# Antibody substitutions against a VRR-NUC domain-containing protein

The binder, an antibody Fv, covers a surface of a VRR-NUC domain-containing protein where helices bearing charged side chains lie alongside a hydrophobic strand and a largely polar loop. All structures and binding effects described here are computed, and none is measured.

Target sequence: MSQPEARLARAIRLELTQRGVFVFKVHGSSMMMAGLPDLIGCHEGRFIAIECKMPGNTTSRIQDLIHSKIEAAGGRVIVAYSVTDALKALRR

Starting design: VH: QITLKESGPTLVKPTQTLTLTCTFSGFSLDTVHVDLSWIRQPPGKALEWLALISYTDYKHNNPSLKSRLTVTKDTSKNQVVLTMTNMDPVDTATYYCARAYRRHRLDYWGQGTLVTVSS VL: DIQMTQSPSSLSTSVGDRVTITCRASQGIDDALAWYQQKPGKAPKLLIYEADTLQSGVASRFSGSGSGTDFTFTISSLQPEDVATYFCQQGYRAPLTFGQGTKLEIK

The two are predicted to dock like this:
């Protein structure tokens, strides 16, 4: 994760936490599943995952596979370029 | 059945502002990984991507066109609007809207509308 | 910006022949490459995405391969209805960019 993406993830986590959303940052390691989202949590009883991206960037193929698995299991995936993006996505 | 259709003027004069509307059906722009893009093609030339708008209203314009482009959406009408300022004869092209899906593939396109810029 | 260089620019061949078109990216784009068919007066139609995955409803004679910077599009046995211009497009990073196209004709 790039430095600007890490700052975005922190900003999203802090804002959502203030609004009562349970959310935490996923730190990658060699023992973890590849392609895990930057943030995961629970909102109103539903699993949520948030992928943070800088402007113009896209998700990787492995991230898309994980997103599909989350969605198929009934979870919710968010791709956010800003805190505003994350908040808008959660209202849906 | 996914469809998209471009509408707007087909003839504009140099310096005027072009406003095009994409009306779509069969999908929603409030779904993650689904964006709407605008693309143009001058007669006999390559396609040029213009802009996108995402499900959260995130926007990205082609930097080669700088601030000439504005993209907005109205989800209640299933419409996306492209505004392009200061039109010039070199902007004569067929303009398309297209649905972009994961990793920016353009899987459904409108039929296109030819916009001619001349005096 | 990521430049897409496509070759050949035009190709004339016979029904039943194997057709190969290449596309090269100016920098690595992983497998975020799509191929489109465009017939005169029509919008492009997506054939292949993520370099090698066939879009639903597209004939199996079309295929793609490659990753990184070098990509290949193949028609295994050319049919009369395949007369069109073919474009590659990178979806790795905005601005999205297209190859200049390959005009395919039948002798």
């Amino acid at each position: 994760m790039s430095q600007p993406e890490a700052r975005l993830a922190r900003a999203i986590r802090l804002e959502l936490t203030q609004r009562g959303v349970f959310v935490f940052k996923v730190h990658g390691s060699s023992m973890m599943m590849a392609g895990l989202p930057d943030l995961i949590g629970c909102h109103e009883g539903r699993f949520i995952a948030i992928e943070c991206k800088m402007p113009g960037n896209t998700t990787s193929r492995i991230q898309d596979l994980i997103h599909s698995k989350i969605e198929a299991a009934g979870g919710r995936v968010i791709v956010a370029y800003s805190v505003t993006d994350a908040l808008k996505a959660l209202r849906r | 059945q996914i469809t998209l259709k471009e509408s707007g003027p087909t003839l504009v004069k140099p310096t005027q502002t072009l406003t095009l509307t994409c009306t779509f059906s069969g999908f929603s722009l409030d779904t993650v990984h689904v964006d709407l893009s605008w693309i143009r093609q001058p007669p006999g030339k390559a396609l040029e991507w213009l802009a996108l708008i995402s499900y959260t209203d995130y926007k990205h314009n082609n930097p080669s066109l700088k601030s000439r482009l504005t993209v907005t959406k109205d989800t209640s009408k299933n419409q996306v609007v492209l505004t392009m300022t200061n039109m010039d004869p070199v902007d004569t092209a067929t303009y398309y809207c297209a649905r972009a899906y994961r990793r920016h593939r353009l899987d459904y396109w409108g039929q296109g509308t030819l916009v001619t810029v001349s005096s | 910006d990521i430049q897409m260089t496509q070759s050949p620019s035009s190709l004339s061949t016979s029904v039943g022949d194997r057709v190969t078109i290449t596309c090269r990216a100016s920098q690595g784009i992983d497998d975020a490459l799509a191929w489109y068919q465009q017939k005169p007066g029509k919008a492009p139609k997506l054939l292949i995405y993520e370099a090698d995955t066939l879009q639903s409803g597209v004939a199996s004679r079309f295929s793609g391969s490659g990753s990184g910077t070098d990509f290949t599009f193949t028609i295994s046995s050319l049919q009369p209805e395949d007369v069109a211009t073919y474009f590659c497009q990178q979806g790795y990073r905005a601005p999205l960019t297209f190859g200049q196209g390959t005009k395919l004709e039948i002798k």

Numbering runs sequentially along each chain rather than following an antibody scheme. Binder residues are marked heavy or light, and unmarked residues belong to the target. Each mutant is made from and compared with the working design, meaning the best so far.

1. The mutant with heavy Y55F and light D31N shows a large loss in predicted affinity. Heavy Y55, in CDR-H2, hydrogen-bonds to the V79 backbone and rests against A89, while light D31, in CDR-L1, forms a salt bridge with R61. The substitutions remove a hydroxyl and a charge, and no reliable bound structure emerges. Either loss could be responsible.

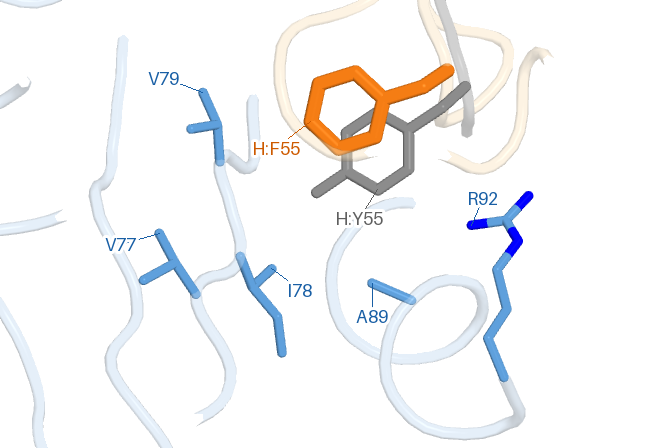
Heavy Y55F is overlaid on the earlier pose near V79 and A89, with the old side chain gray, the new one orange and target residues blue. In every panel, a dashed line is a polar contact in that particular model; the text counts only contacts that most of the models share.

2. When heavy Y58L is modeled, the complex is greatly destabilized. This CDR-H2 tyrosine lies against P55 and Y81 and hydrogen-bonds to the G56 backbone. Leucine offers neither a flat ring nor a hydroxyl, which may be why the mutant cannot be placed with confidence.

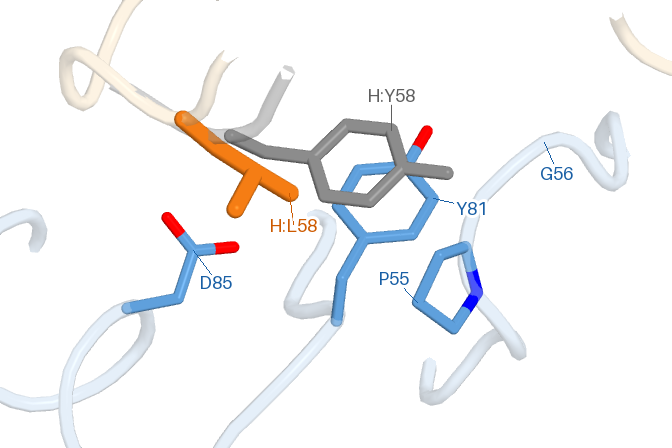
Heavy Y58L is shown beside target P55, G56 and Y81.

3. For heavy H33K with heavy Y58M, the predicted effect on binding is strongly unfavorable. Flexible side chains replace two rings: the CDR-H1 histidine against H67 and the tyrosine against P55 and Y81. Losing their shape may hurt, but the mutant's position is uncertain and the two effects cannot be separated.

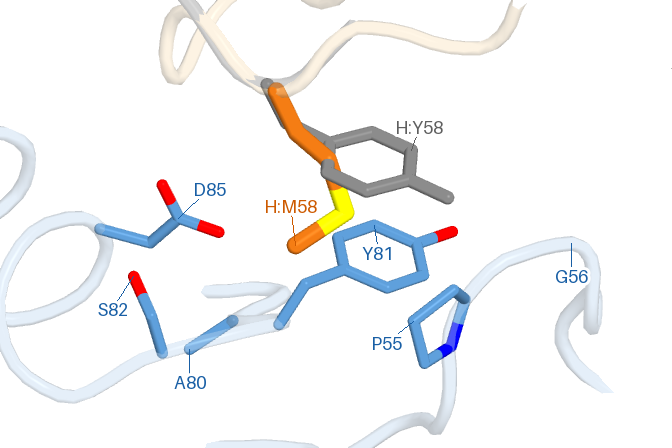
Heavy Y58M is overlaid on the earlier pose near target P55, G56 and Y81.

4. The model suggests that heavy S54N with heavy Y55D leaves affinity higher than before. Heavy D55 trades the tyrosine's contacts with V79 and A89 for a salt bridge and a backbone hydrogen bond to R92. Heavy N54 grazes Y81, where serine had no steady partner. Pairing an acid with arginine plausibly helps, though neither substitution is tested alone. Both enter the working design.

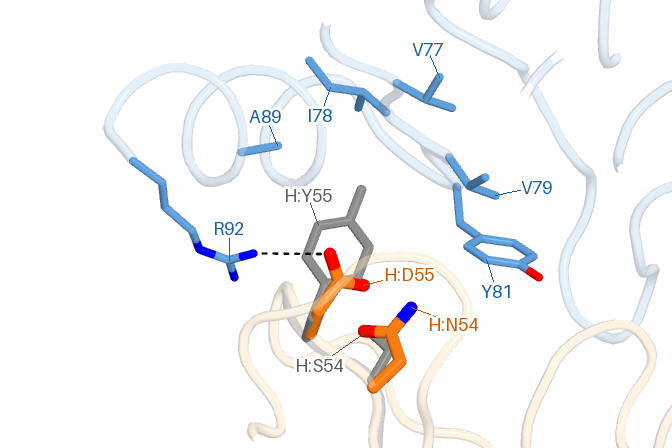
Heavy Y55D and heavy S54N appear with target V79, Y81, A89 and R92.

5. Heavy Y58L, now in the updated working design, is expected to lower affinity sharply. The tyrosine still engages P55, G56 and Y81, and leucine again yields no dependable complex. The nearby salt bridge to R92 apparently cannot compensate.

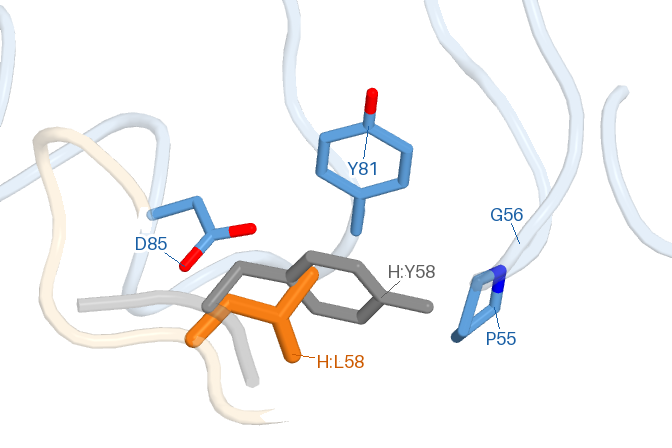
Heavy Y58L is drawn among target P55, G56, Y81 and D85.

6. The thing to know about heavy H104N is that it strengthens the predicted interaction. Both side chains only brush T58 from CDR-H3, so local contacts do not explain the gain. Elsewhere, light R93 gains a hydrogen bond to N57 and heavy R102 loses one to the D64 backbone, perhaps because the loops settle differently. The substitution is carried forward.

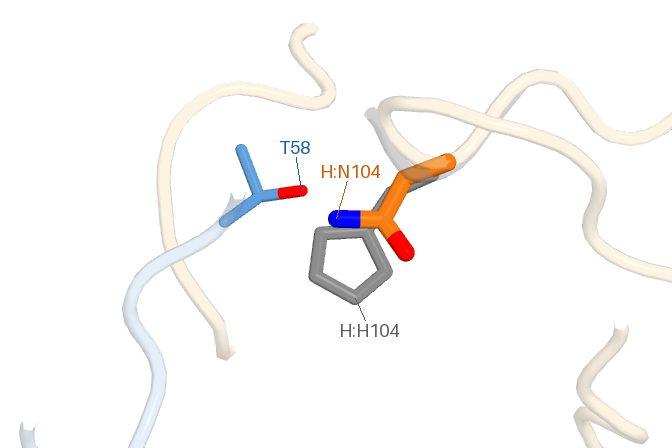
Heavy H104N is shown next to target T58.

7. The heavy R103S mutant shows a large loss in computed affinity. This CDR-H3 arginine lies along T59, S60 and R61 and hydrogen-bonds to the T59 backbone. No trustworthy structure emerges with serine, which is probably too short to cover that stretch. Arginine can be useful for its reach even without a salt bridge.

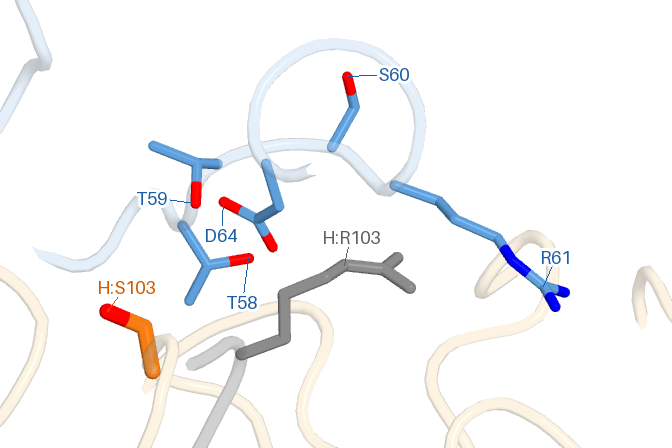
Heavy R103S appears with target T59, S60, R61 and D64.

8. When heavy D57Y and light G91E are modeled together, the complex is severely destabilized. Tyrosine removes the charge that pairs heavy D57 with K88, while glutamate adds bulk and charge where light G91, in CDR-L3, skims T58. Either could be costly, and the mutant's placement is too uncertain to show new contacts.

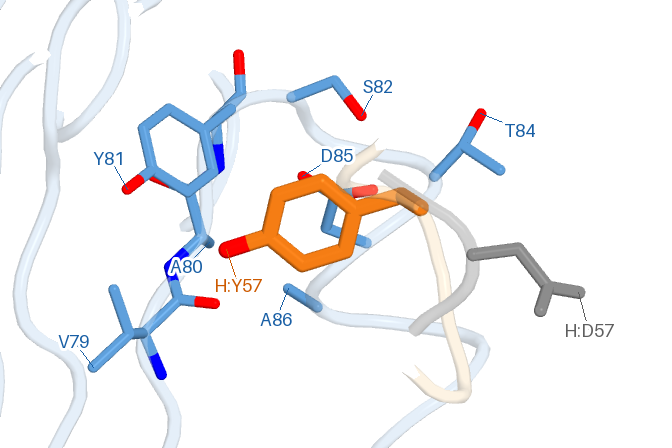
Heavy D57Y is overlaid on the earlier pose near target Y81, S82 and D85.

9. The computed effect of heavy D30Y with heavy N54D on binding is highly unfavorable. Heavy D30, in CDR-H1, holds R92 through packing, a salt bridge and a backbone hydrogen bond, whereas heavy N54 only grazes Y81. No reliable complex is found. Possible causes are the lost charge pair and repulsion from adding an acid near heavy D55 and heavy D57.

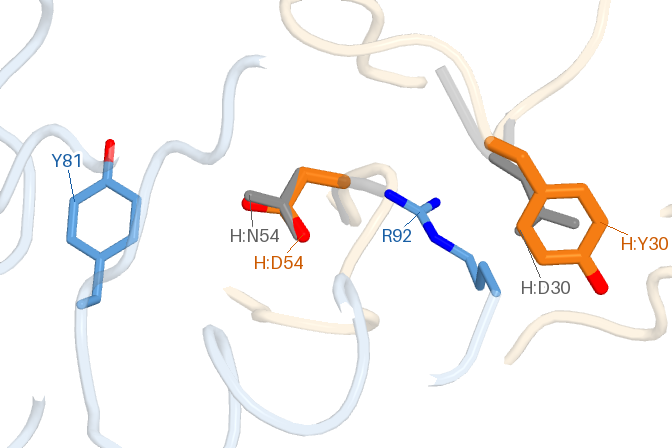
Heavy D30Y and heavy N54D are overlaid on the earlier pose with target Y81 and R92.

10. The model suggests that heavy D30P leaves affinity far lower than before. The aspartate's bonds to R92 give way to a glancing contact. Heavy V32 also loses V79, heavy R102 its salt bridge with D64, and heavy R103 its packing against T59, although heavy Y58 gains contact with P55. Proline removes the charge and constrains the backbone, which may explain the spreading disruption.

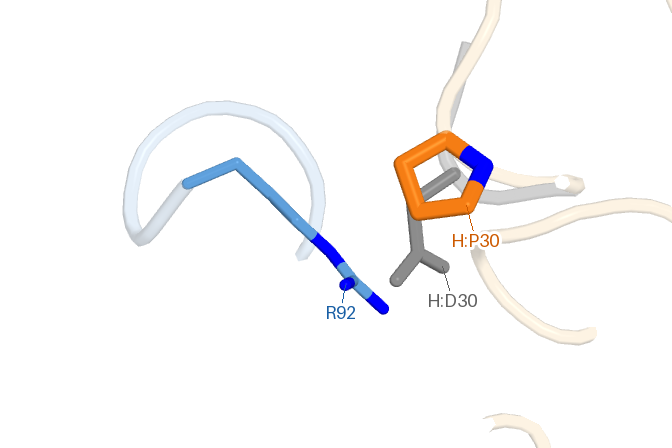
Heavy D30P is shown beside target R92.

11. Heavy V32T with light D52N is expected to leave affinity roughly intact. In CDR-H1, valine lies against V77 and V79 of the target strand. The similarly shaped threonine keeps V77 and hydrogen-bonds to its backbone, possibly offsetting the loss of V79. Light N52 gives up only a faint contact with R61. Neither substitution is kept.

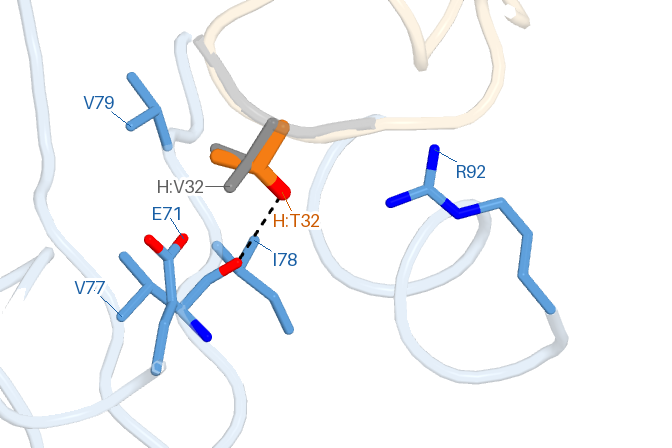
Heavy V32T appears alongside target V77, I78 and V79.

12. Heavy T56I with light D31Y greatly weakens the predicted interaction. Isoleucine still sits against D85 and A89 but lacks threonine's hydrogen bond to D85. Light Y31 rests on R61 without the aspartate's salt bridge, and light E50 stops packing against that arginine. Both sites keep contact while losing a polar bond, suggesting that packing is insufficient at one or both.

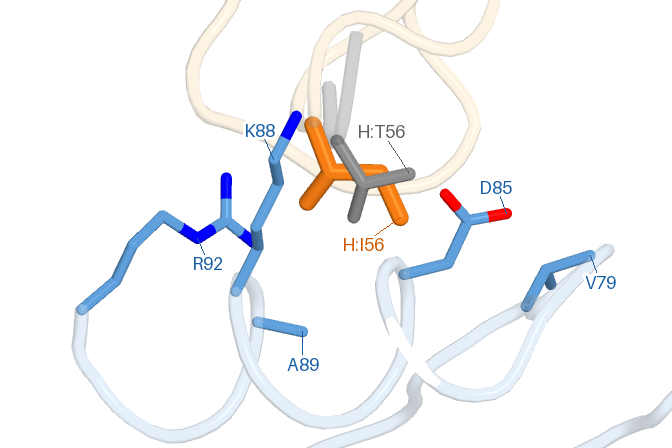
Heavy T56I is drawn with target D85, K88 and A89.

13. The mutant combining heavy H33G and light G91A shows a steep loss in predicted affinity. Glycine gives up the histidine's packing and hydrogen bond with H67. Light A91 skims T58 as its predecessor does, but light R93 loses its bond to N57. The missing histidine is a plausible cause, although the added methyl group may also matter.

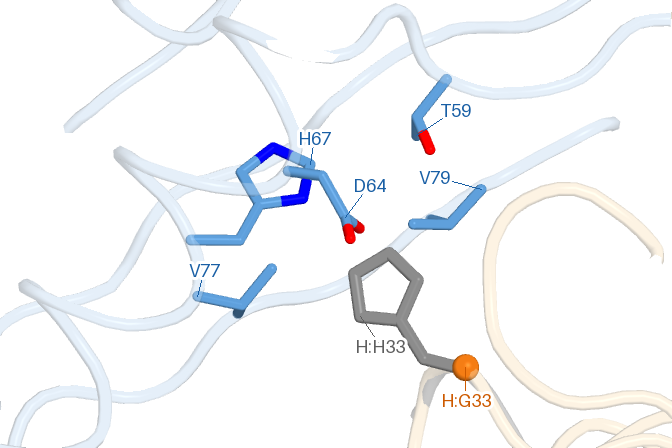
Heavy H33G is shown near target T59, D64 and H67.

14. When heavy T31Q and heavy K59T are modeled, the complex is stabilized. Heavy position 31 only brushes R92 before and after, and heavy position 59 has no steady partner in either form. Elsewhere, heavy H60 gains packing against G56 and heavy R103 loses it against target T59. These contacts do not clearly explain the gain. Both substitutions join the working design.

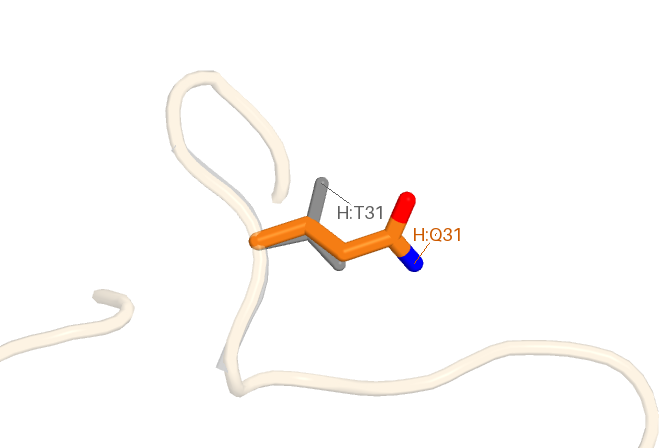
Heavy T31Q is shown with no target residue close enough to draw.

15. For heavy D55G with heavy N104S, the predicted effect on binding is very unfavorable. Glycine keeps the backbone hydrogen bond to R92 but loses the packing and salt bridge, while serine loses the faint contact with T58. R92 also loses its hydrogen bond with heavy D30 and now lies near the positive heavy K73. Poorer charge pairing is a reasonable explanation, though the serine may contribute.

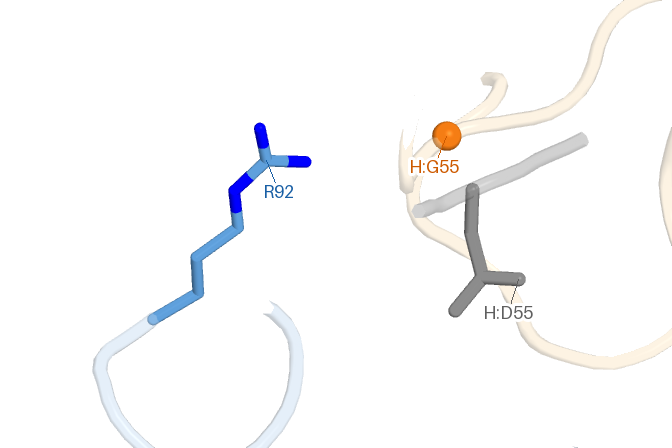
Heavy D55G appears next to target R92.

16. The model suggests that light T53W leaves affinity lower than before. Despite its size, this CDR-L2 tryptophan only grazes R61, as threonine does. Heavy R102 exchanges its salt bridge with D64 for a bond to that residue's backbone, yet heavy D30 gains a salt bridge with R92 and light E50 no longer sits near the like-charged D64. These mixed shifts leave the cause unclear.

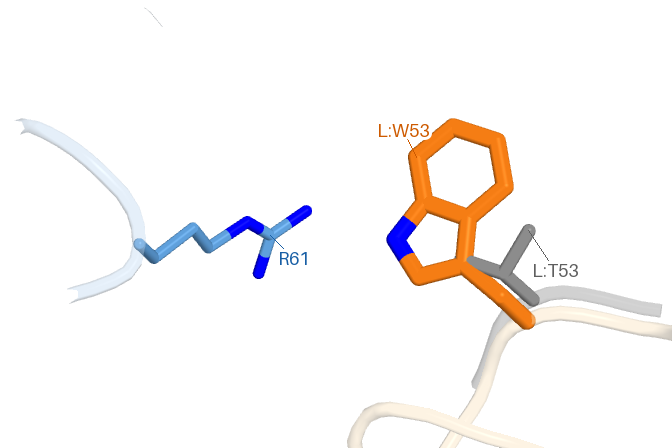
Light T53W is shown beside target R61.

17. Heavy T56V with heavy Y58F is expected to lower affinity greatly. Both residues still pack against the target, but without hydroxyls they lose the hydrogen bonds to D85 and the G56 backbone. The salt bridge from heavy D57 to K88 also disappears. New bonds, from the heavy V56 backbone to K88 and from light D52 and light T53 to R61, do not compensate. At least one hydroxyl probably matters.

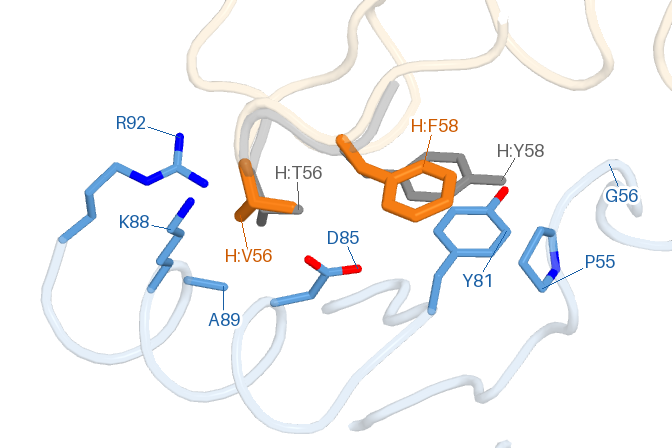
Heavy T56V and heavy Y58F appear with target G56, Y81, D85 and K88.

The best design overall is mutant 14, which carries heavy T31Q, S54N, Y55D, K59T and H104N with an unchanged light chain. It is predicted to bind far better than the start, and its interface is modeled with confidence.

Final design: VH: QITLKESGPTLVKPTQTLTLTCTFSGFSLDQVHVDLSWIRQPPGKALEWLALINDTDYTHNNPSLKSRLTVTKDTSKNQVVLTMTNMDPVDTATYYCARAYRRNRLDYWGQGTLVTVSS VL: DIQMTQSPSSLSTSVGDRVTITCRASQGIDDALAWYQQKPGKAPKLLIYEADTLQSGVASRFSGSGSGTDFTFTISSLQPEDVATYFCQQGYRAPLTFGQGTKLEIK

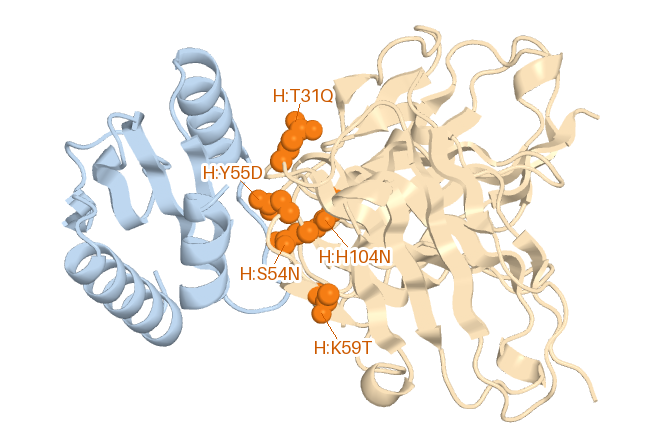
The whole final complex shows the target in pale blue, the binder in pale orange and side chains that differ from the start as orange spheres.

The predictions favor acids facing the target's basic residues: heavy D30 and heavy D55 at R92, heavy D57 at K88, and light D31 and light E50 at R61. In CDR-H3 they favor long, basic side chains, with heavy R102 pairing with D64 and E71 and heavy R103 reaching the target's T59 backbone.

They also favor side chains that both pack and hydrogen-bond: heavy H33 at H67, heavy T56 at D85, and heavy Y58 at Y81 and G56. A small branched residue appears to suit heavy position 32 against the strand, while light R93 and the light A94 backbone hold the loop at N57 and G56.

Although paired substitutions leave individual contributions uncertain, the predictions argue against removing the acids that form salt bridges, shortening heavy R103, putting tryptophan at light position 53, or replacing heavy T56 and heavy Y58 with purely hydrophobic residues.